Minibinder variants against a Balneolaceae BamD-like protein

Target, an outer membrane lipoprotein BamD-like domain-containing protein from Balneolaceae (possibly one domain of it): MRYLLLSFVALLFISCSNETPENVSERVNQLIADDNYTQALDILDNANPEQTDADLPKLKEKTYLNYGLYLEYRGPEDSTMRDRMTSALEQFIEVLKLNPDNEKARKEIQQIMGIYNTMPEKSPGEDIVAELNKLGFDY

Starting design, a 75-residue minibinder: SALAENIRAVIRIFIQLYKRAKEEDTGTSVFDPADRKLVRELTIEFLFQRFKDELPPDELRRLIKPLVDELMRQQ

Here is the predicted structure of the unmutated complex.
Amino acid sequence: MRYLLLSFVALLFISCSNETPENVSERVNQLIADDNYTQALDILDNANPEQTDADLPKLKEKTYLNYGLYLEYRGPEDSTMRDRMTSALEQFIEVLKLNPDNEKARKEIQQIMGIYNTMPEKSPGEDIVAELNKLGFDY
Amino acid sequence: SALAENIRAVIRIFIQLYKRAKEEDTGTSVFDPADRKLVRELTIEFLFQRFKDELPPDELRRLIKPLVDELMRQQ
Repeated sequence: MRYLLLSFVALLFISCSNETPENVSERVNQLIADDNYTQALDILDNANPEQTDADLPKLKEKTYLNYGLYLEYRGPEDSTMRDRMTSALEQFIEVLKLNPDNEKARKEIQQIMGIYNTMPEKSPGEDIVAELNKLGFDY
Repeated sequence: SALAENIRAVIRIFIQLYKRAKEEDTGTSVFDPADRKLVRELTIEFLFQRFKDELPPDELRRLIKPLVDELMRQQ
């Protein structure tokens, strides 16, 4: 009985080896659907572009965009609102580095920064403002 | 509607950022009457500019104002 349970665990390890490069797109999309954005990015950062048919820049763009939207609108519940907004801006910045024409990311950046503009002496921080200005914003 | 839900989402973000800013400055996130008046007026003005391409101005104001009042009442 105990050795059959160990054999079952070994079979589960064999199933986990199906994280091959040829399934990158399907796995990343499943992780996005499950709000597991950092795991999706880790897979994308470690993927070999010569060993997969996946459009890795497009999958990264999608992952960063959905991660930013998650941080802005939904969670995590145990983070401060300021940390979520600065983290969301960081993800949208990564979207625009990959695709400067992503209008959704631009619109969400403009929304967050528009709120900061109503607050005396508040900002998301000097580094974020500098990154936004390098992308063509004027903050 | 999808527009009303988007407006509600932006109102929540606006209010939460202002509560955080108040907590950083004063040690409390609880709005006093002056805070409520200021935040309400700024939220309405921001939403009107943010969504001005979605509806005619009078119709947009009629949508925004009750939504802001509803969510401010929960604070």

The site on the target was mostly helical, with a hydrophobic patch formed by Tyr73, Met81, Met85, Ile115 and Met119. Its polar and charged residues included Glu72, Thr80, Arg82, Lys107, Gln111, Thr118 and Lys122. Helix 1 of the starting binder laid Ile13, Phe14, Leu17 and Tyr18 across the patch, while its Glu24 and Asp25 formed salt bridges with target Lys122. Binder helix 2 contributed Phe46 and Arg50, both in contact with target Gln111.

All structures were modelled, and every statement about binding is a prediction drawn from those models rather than a measurement. Each mutant was built on the best design so far and compared with it.

1. Y18K+R50L ranked far lower than the starting design. Binder Tyr18 had hydrogen-bonded to the side chain and backbone of target Thr118 and rested against Met119, while binder Arg50 had hydrogen-bonded to target Gln111. The mutant could not be placed reliably on the target. Losing those interactions may have contributed, but the effects of the two mutations could not be separated.

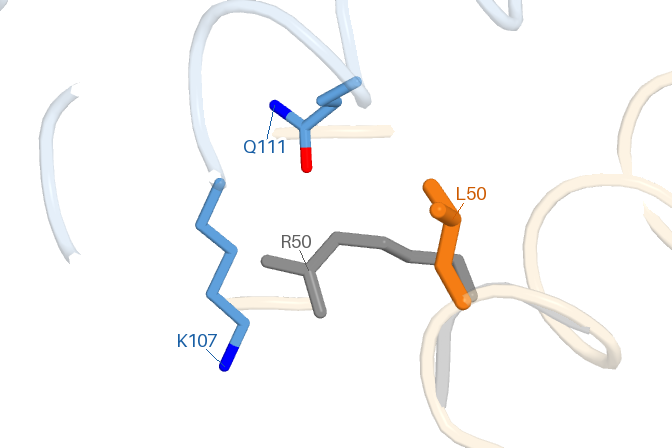
R50L overlaid on the earlier design's pose, with the old side chain in gray, the new one in orange and target Lys107 and Gln111 in blue. The close-ups each come from a single predicted structure, whose polar contacts are dashed; the text follows the consensus of the predictions, so the two can differ.

2. With D25T, predicted affinity was much lower. Binder Asp25 had formed a salt bridge with target Lys122, and no dependable binding mode emerged for the mutant. Threonine is uncharged and its branched side chain is a poor fit for helices, so lost attraction or a disturbed helix 1 could have been responsible.

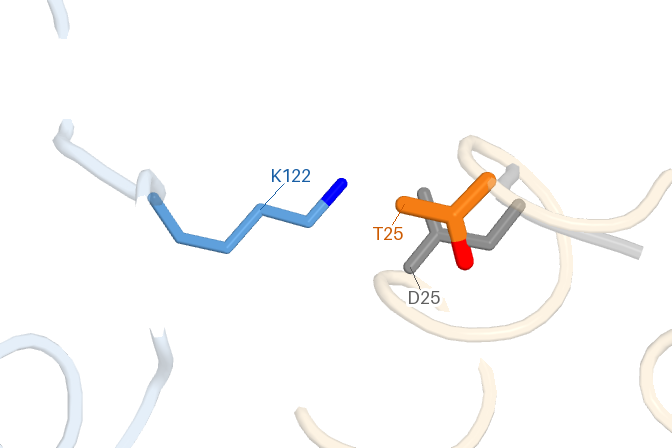
D25T superimposed on the earlier pose, with target Lys122.

3. E54Y sent computed binding sharply down. Glu54 sat in a binder loop with no persistent target contact, and the mutant's position on the target was uncertain. The contacts did not explain this result, and the starting design remained the best so far.

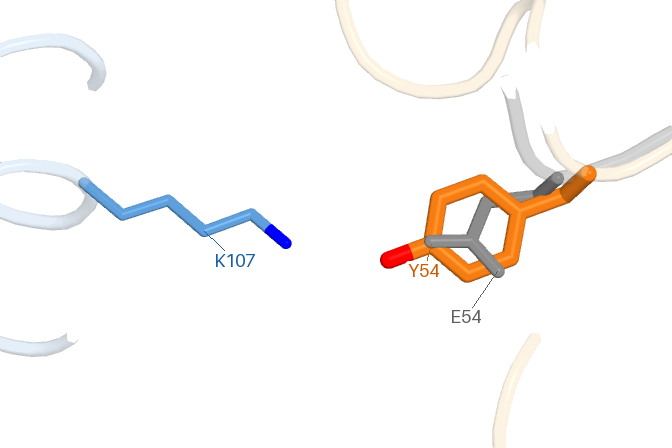
E54Y placed on the earlier pose, with target Lys107.

4. Q16I+I44R ranked far higher. On binder helix 1, Gln16 had rested against target Met81, whereas Ile16 lay against target Met85, a plausible match of nonpolar side chains. Position 44 on binder helix 2 made no lasting target contact as either isoleucine or arginine. Elsewhere, binder Glu23 gained a salt bridge to target Arg82. Neither mutation could be credited alone, and both were carried forward.

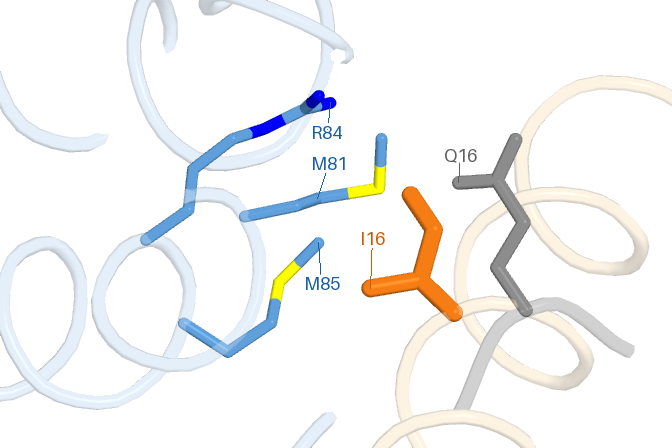
Q16I with target Met81, Arg84 and Met85.

5. For F14A+E24Q, predicted affinity was far lower than for the new best design. Binder Phe14 had covered target Ile115 and Thr118, and binder Glu24 had paired with target Lys122. The model gave no trustworthy placement for the mutant. Alanine removed most of a hydrophobic side chain and glutamine removed a charge, and either or both could have mattered.

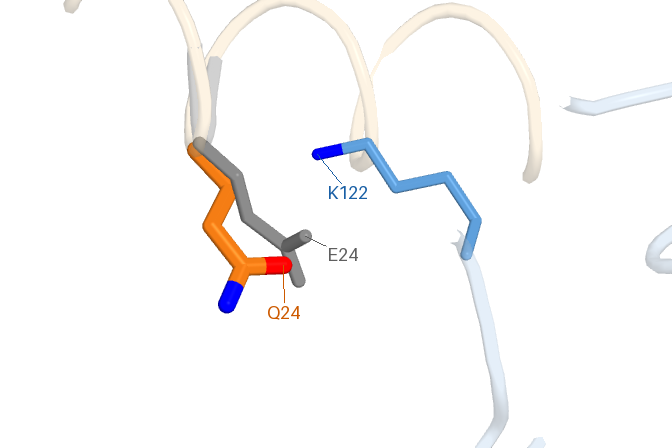
E24Q overlaid on the earlier pose, with target Lys122.

6. Computed binding went up with R20E. Binder Arg20 had lain against target Arg82 and hydrogen-bonded to its backbone. Glu20 instead nestled against target Thr80 and Met81 and hydrogen-bonded to the backbones of Met81 and Arg82. A carboxylate probably suited this spot because backbone NH groups at the start of a helix are free to donate hydrogen bonds, and because it replaced a positive charge beside an arginine. Binder Ile13 and Leu17 also shifted their contacts from target Ile115 toward Met81. R20E joined Q16I+I44R in the best design so far.

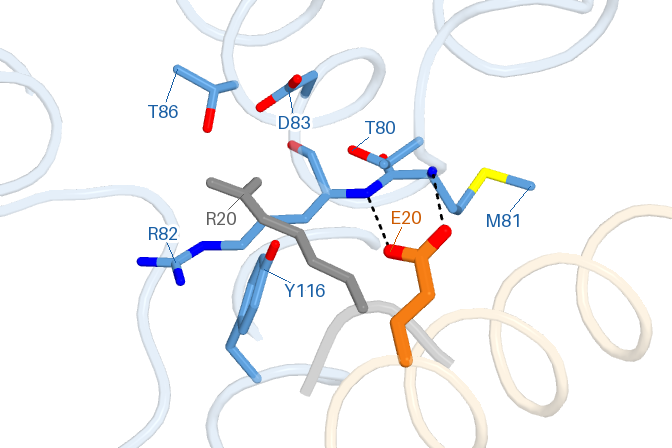
R20E with target Thr80, Met81, Arg82, Asp83, Thr86 and Tyr116.

7. F46E+R50T ranked much lower. Binder Phe46 had spanned target Gln111, Gly114 and Ile115, but Glu46 reached only Gly114. Binder Thr50 still touched target Gln111, without the hydrogen bond that arginine had made. Binder Tyr18 also lost a hydrogen bond to target Thr118, although binder Leu42 settled against that residue. Reduced nonpolar cover and lost hydrogen bonds probably contributed, in unknown proportions.

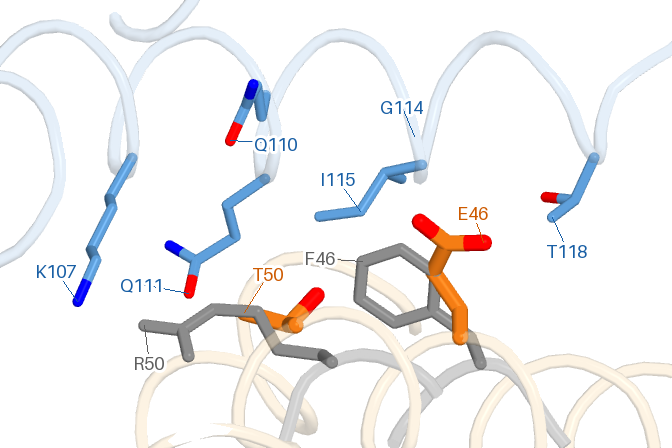
F46E+R50T with target Lys107, Gln110, Gln111, Gly114, Ile115 and Thr118.

8. E24W left predicted affinity about the same. Binder Glu24 had formed salt bridges with target Arg82 and Lys122, whereas Trp24 only grazed Lys122. Those bridges therefore seemed dispensable in this design, perhaps because ion pairs exposed to water often yield little net energy. The mutation was not kept.

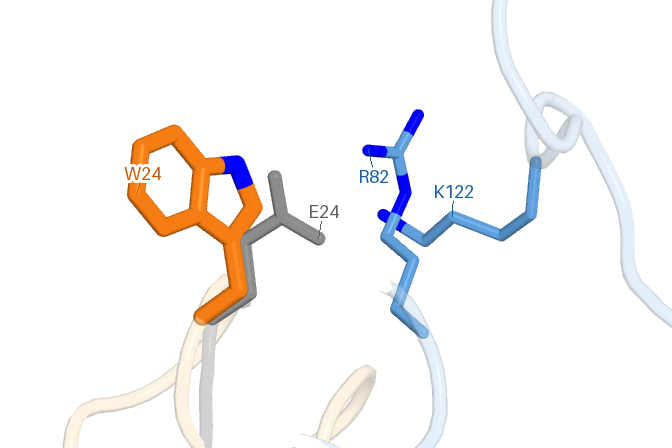
E24W with target Arg82 and Lys122.

9. With L17F+D25M, computed binding went far down. Binder Leu17 had fitted among target Met81, Arg82, Met85 and Met119; the larger Phe17 lost Met85 and reached Ile115 and Tyr116. Binder Met25 touched target Pro120 in place of the salt bridge to Lys122, and binder Tyr18 lost its hydrogen bonds to target Thr118. The ring may have displaced helix 1, but the missing charge at position 25, shared with D25T, was also a plausible cause.

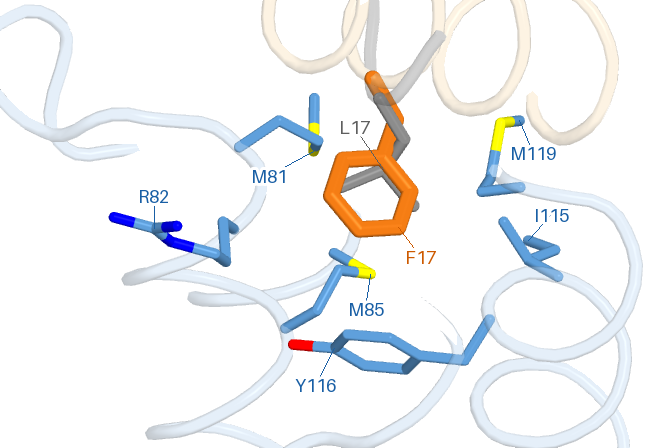
L17F with target Met81, Arg82, Met85, Ile115, Tyr116 and Met119.

10. N6H+F14M ranked about level with the best design so far. Binder Asn6 had only brushed target Tyr73, while His6 lay against it and formed a hydrogen bond. Binder Met14 kept the contact with target Ile115 but not with Thr118, which binder Phe46 picked up. Binder Val10 left target Gln111, and binder Tyr18 lost its bond to the target backbone. Gains and losses may have cancelled, or each may have been small. Neither mutation was retained.

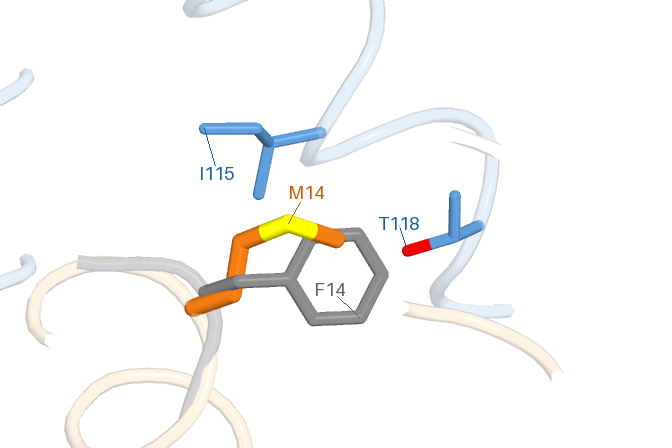
F14M with target Ile115 and Thr118.

11. Predicted affinity was much lower with E20T. Binder Thr20 touched target Arg82 but lacked glutamate's hydrogen bonds to the Met81 and Arg82 backbones and its contacts with Thr80 and Met81. Nearby packing changed too, as binder Ile13 lost target Met81 and binder Leu17 traded target Arg82 and Met119 for Ile115. Together with R20E, this suggested that the position benefited from glutamate's reach and negative charge, beyond the mere removal of arginine.

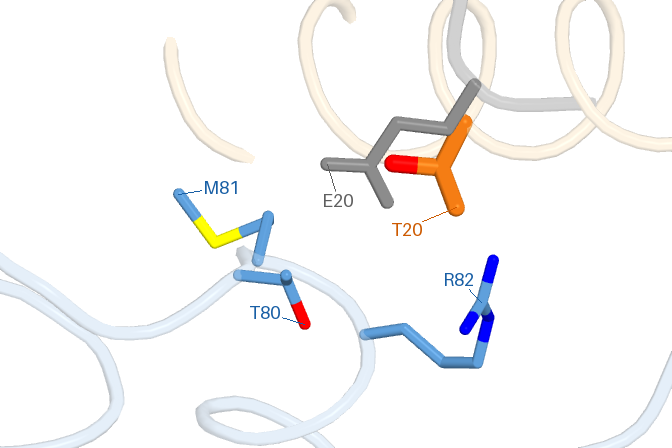
E20T with target Thr80, Met81 and Arg82.

12. L42Q made no appreciable difference to computed binding. On binder helix 2, leucine and glutamine alike only skimmed target Thr118. Such a peripheral position apparently accepted either a nonpolar or a polar side chain. Leu42 stayed.

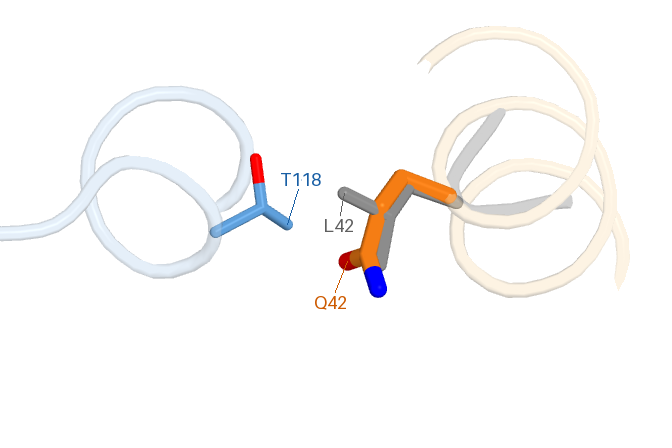
L42Q with target Thr118.

13. R50L, this time alone, ranked lower. Binder Arg50 had contacted target Lys107 and Gln111 and hydrogen-bonded to the latter, whereas Leu50 kept only the packing against Gln111. Leucine removed a close approach of like charges with target Lys107, but arginine's length and hydrogen bond appeared to be worth more than that relief. This agreed with both earlier double mutants that replaced Arg50.

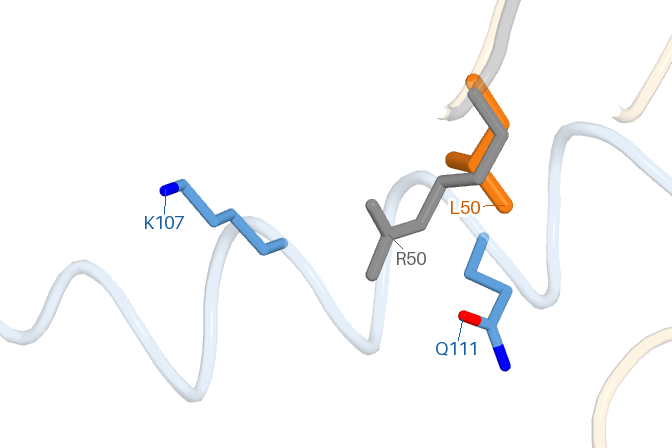
R50L with target Lys107 and Gln111.

14. Computed binding went down with I13L+F14V. Binder Leu13 met the same target residues as isoleucine had: Glu72, Tyr73, Met81 and Met85. The smaller binder Val14 held on to target Ile115 but lost Thr118. Binder Tyr18 lost its bond to the target backbone, and binder Leu17 exchanged target Arg82 for Ile115. Similar losses around target Thr118 had been tolerated in N6H+F14M, so side-chain size or shape at either mutated position may have mattered more.

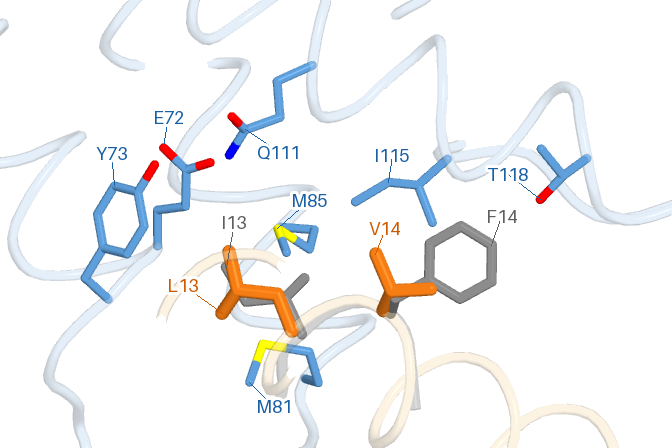
I13L+F14V with target Glu72, Tyr73, Met81, Met85, Gln111, Ile115 and Thr118.

15. For I16Q+T43M, predicted affinity was essentially unchanged. Binder residue 16 lay against target Met81 as either isoleucine or glutamine, and binder residue 43 had no stable target contact in either form. Restoring glutamine without a clear cost cast doubt on Ile16 as the sole source of the gain in mutant 4, although Glu20 and Met43 were now present too. The pair was not carried forward.

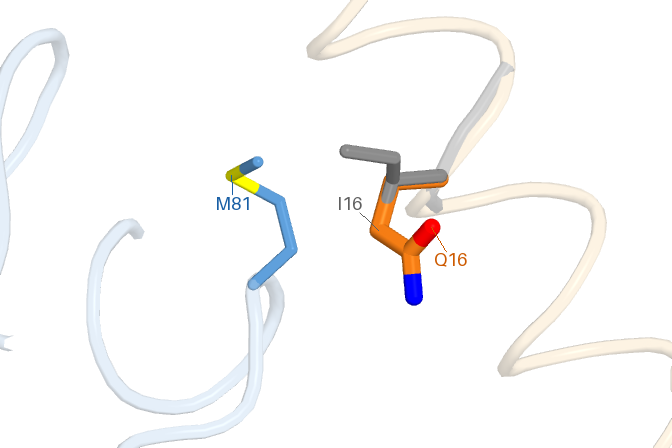
I16Q with target Met81.

16. Y18Q ranked about the same as the best design so far. Binder Gln18 preserved the hydrogen bond to the side chain of target Thr118 and the contact with Met119, but not tyrosine's bond to the Thr118 backbone. Binder Leu17 swapped target Met119 for Ile115. A neutral side chain able to hydrogen-bond seemed sufficient here, even without a ring. Tyr18 was retained.

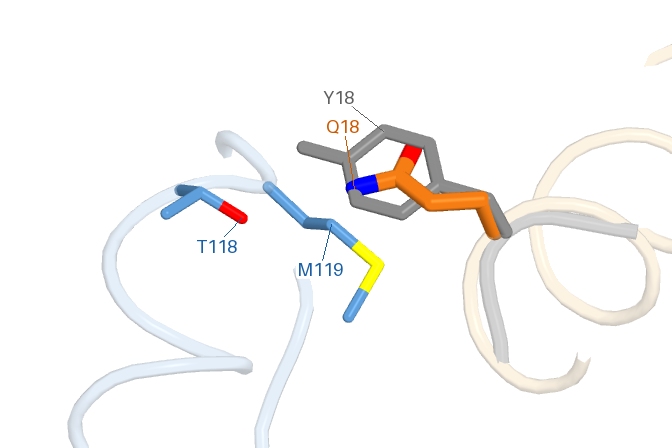
Y18Q with target Thr118 and Met119.

The best design overall was mutant 6, carrying Q16I+R20E+I44R. It ranked far higher than the starting design, and its interface was predicted with confidence.

Final sequence: SALAENIRAVIRIFIILYKEAKEEDTGTSVFDPADRKLVRELTREFLFQRFKDELPPDELRRLIKPLVDELMRQQ

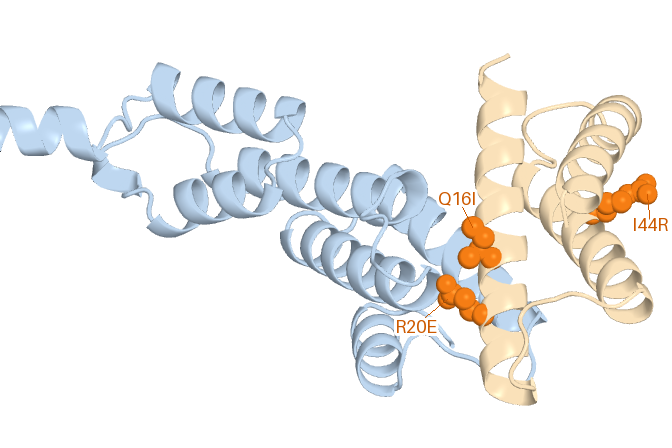
The whole final complex, with the target in pale blue, the binder in pale orange and the side chains of Q16I+R20E+I44R as orange spheres.

For this target, the predictions favored a hydrophobic binder face with specific polar contacts around it. Binder Ile13, Phe14, Leu17 and Phe46 covered the target surface running from Tyr73 across Met81 and Met85 to Ile115 and Met119. Mutants with a small residue at binder position 14, a ring at 17 or a charge at 46 all ranked lower, though each carried a second mutation. Methionine at 14 was tolerated alongside N6H.

The clearest preferences came from single mutations: glutamate at binder position 20 for the backbone of target Met81 and Arg82, aspartate at 25 for target Lys122, and arginine at 50 for target Gln111. Binder position 18 accepted tyrosine or glutamine as a partner for target Thr118, and positions 24 and 42 tolerated tryptophan and glutamine, respectively. The predictions also favored keeping binder Ile16 and Arg44, whose separate roles were unresolved. They argued against threonine at 20 or 25, arginine at 20, leucine at 50 and, despite the lack of a steady target contact there, tyrosine in place of Glu54.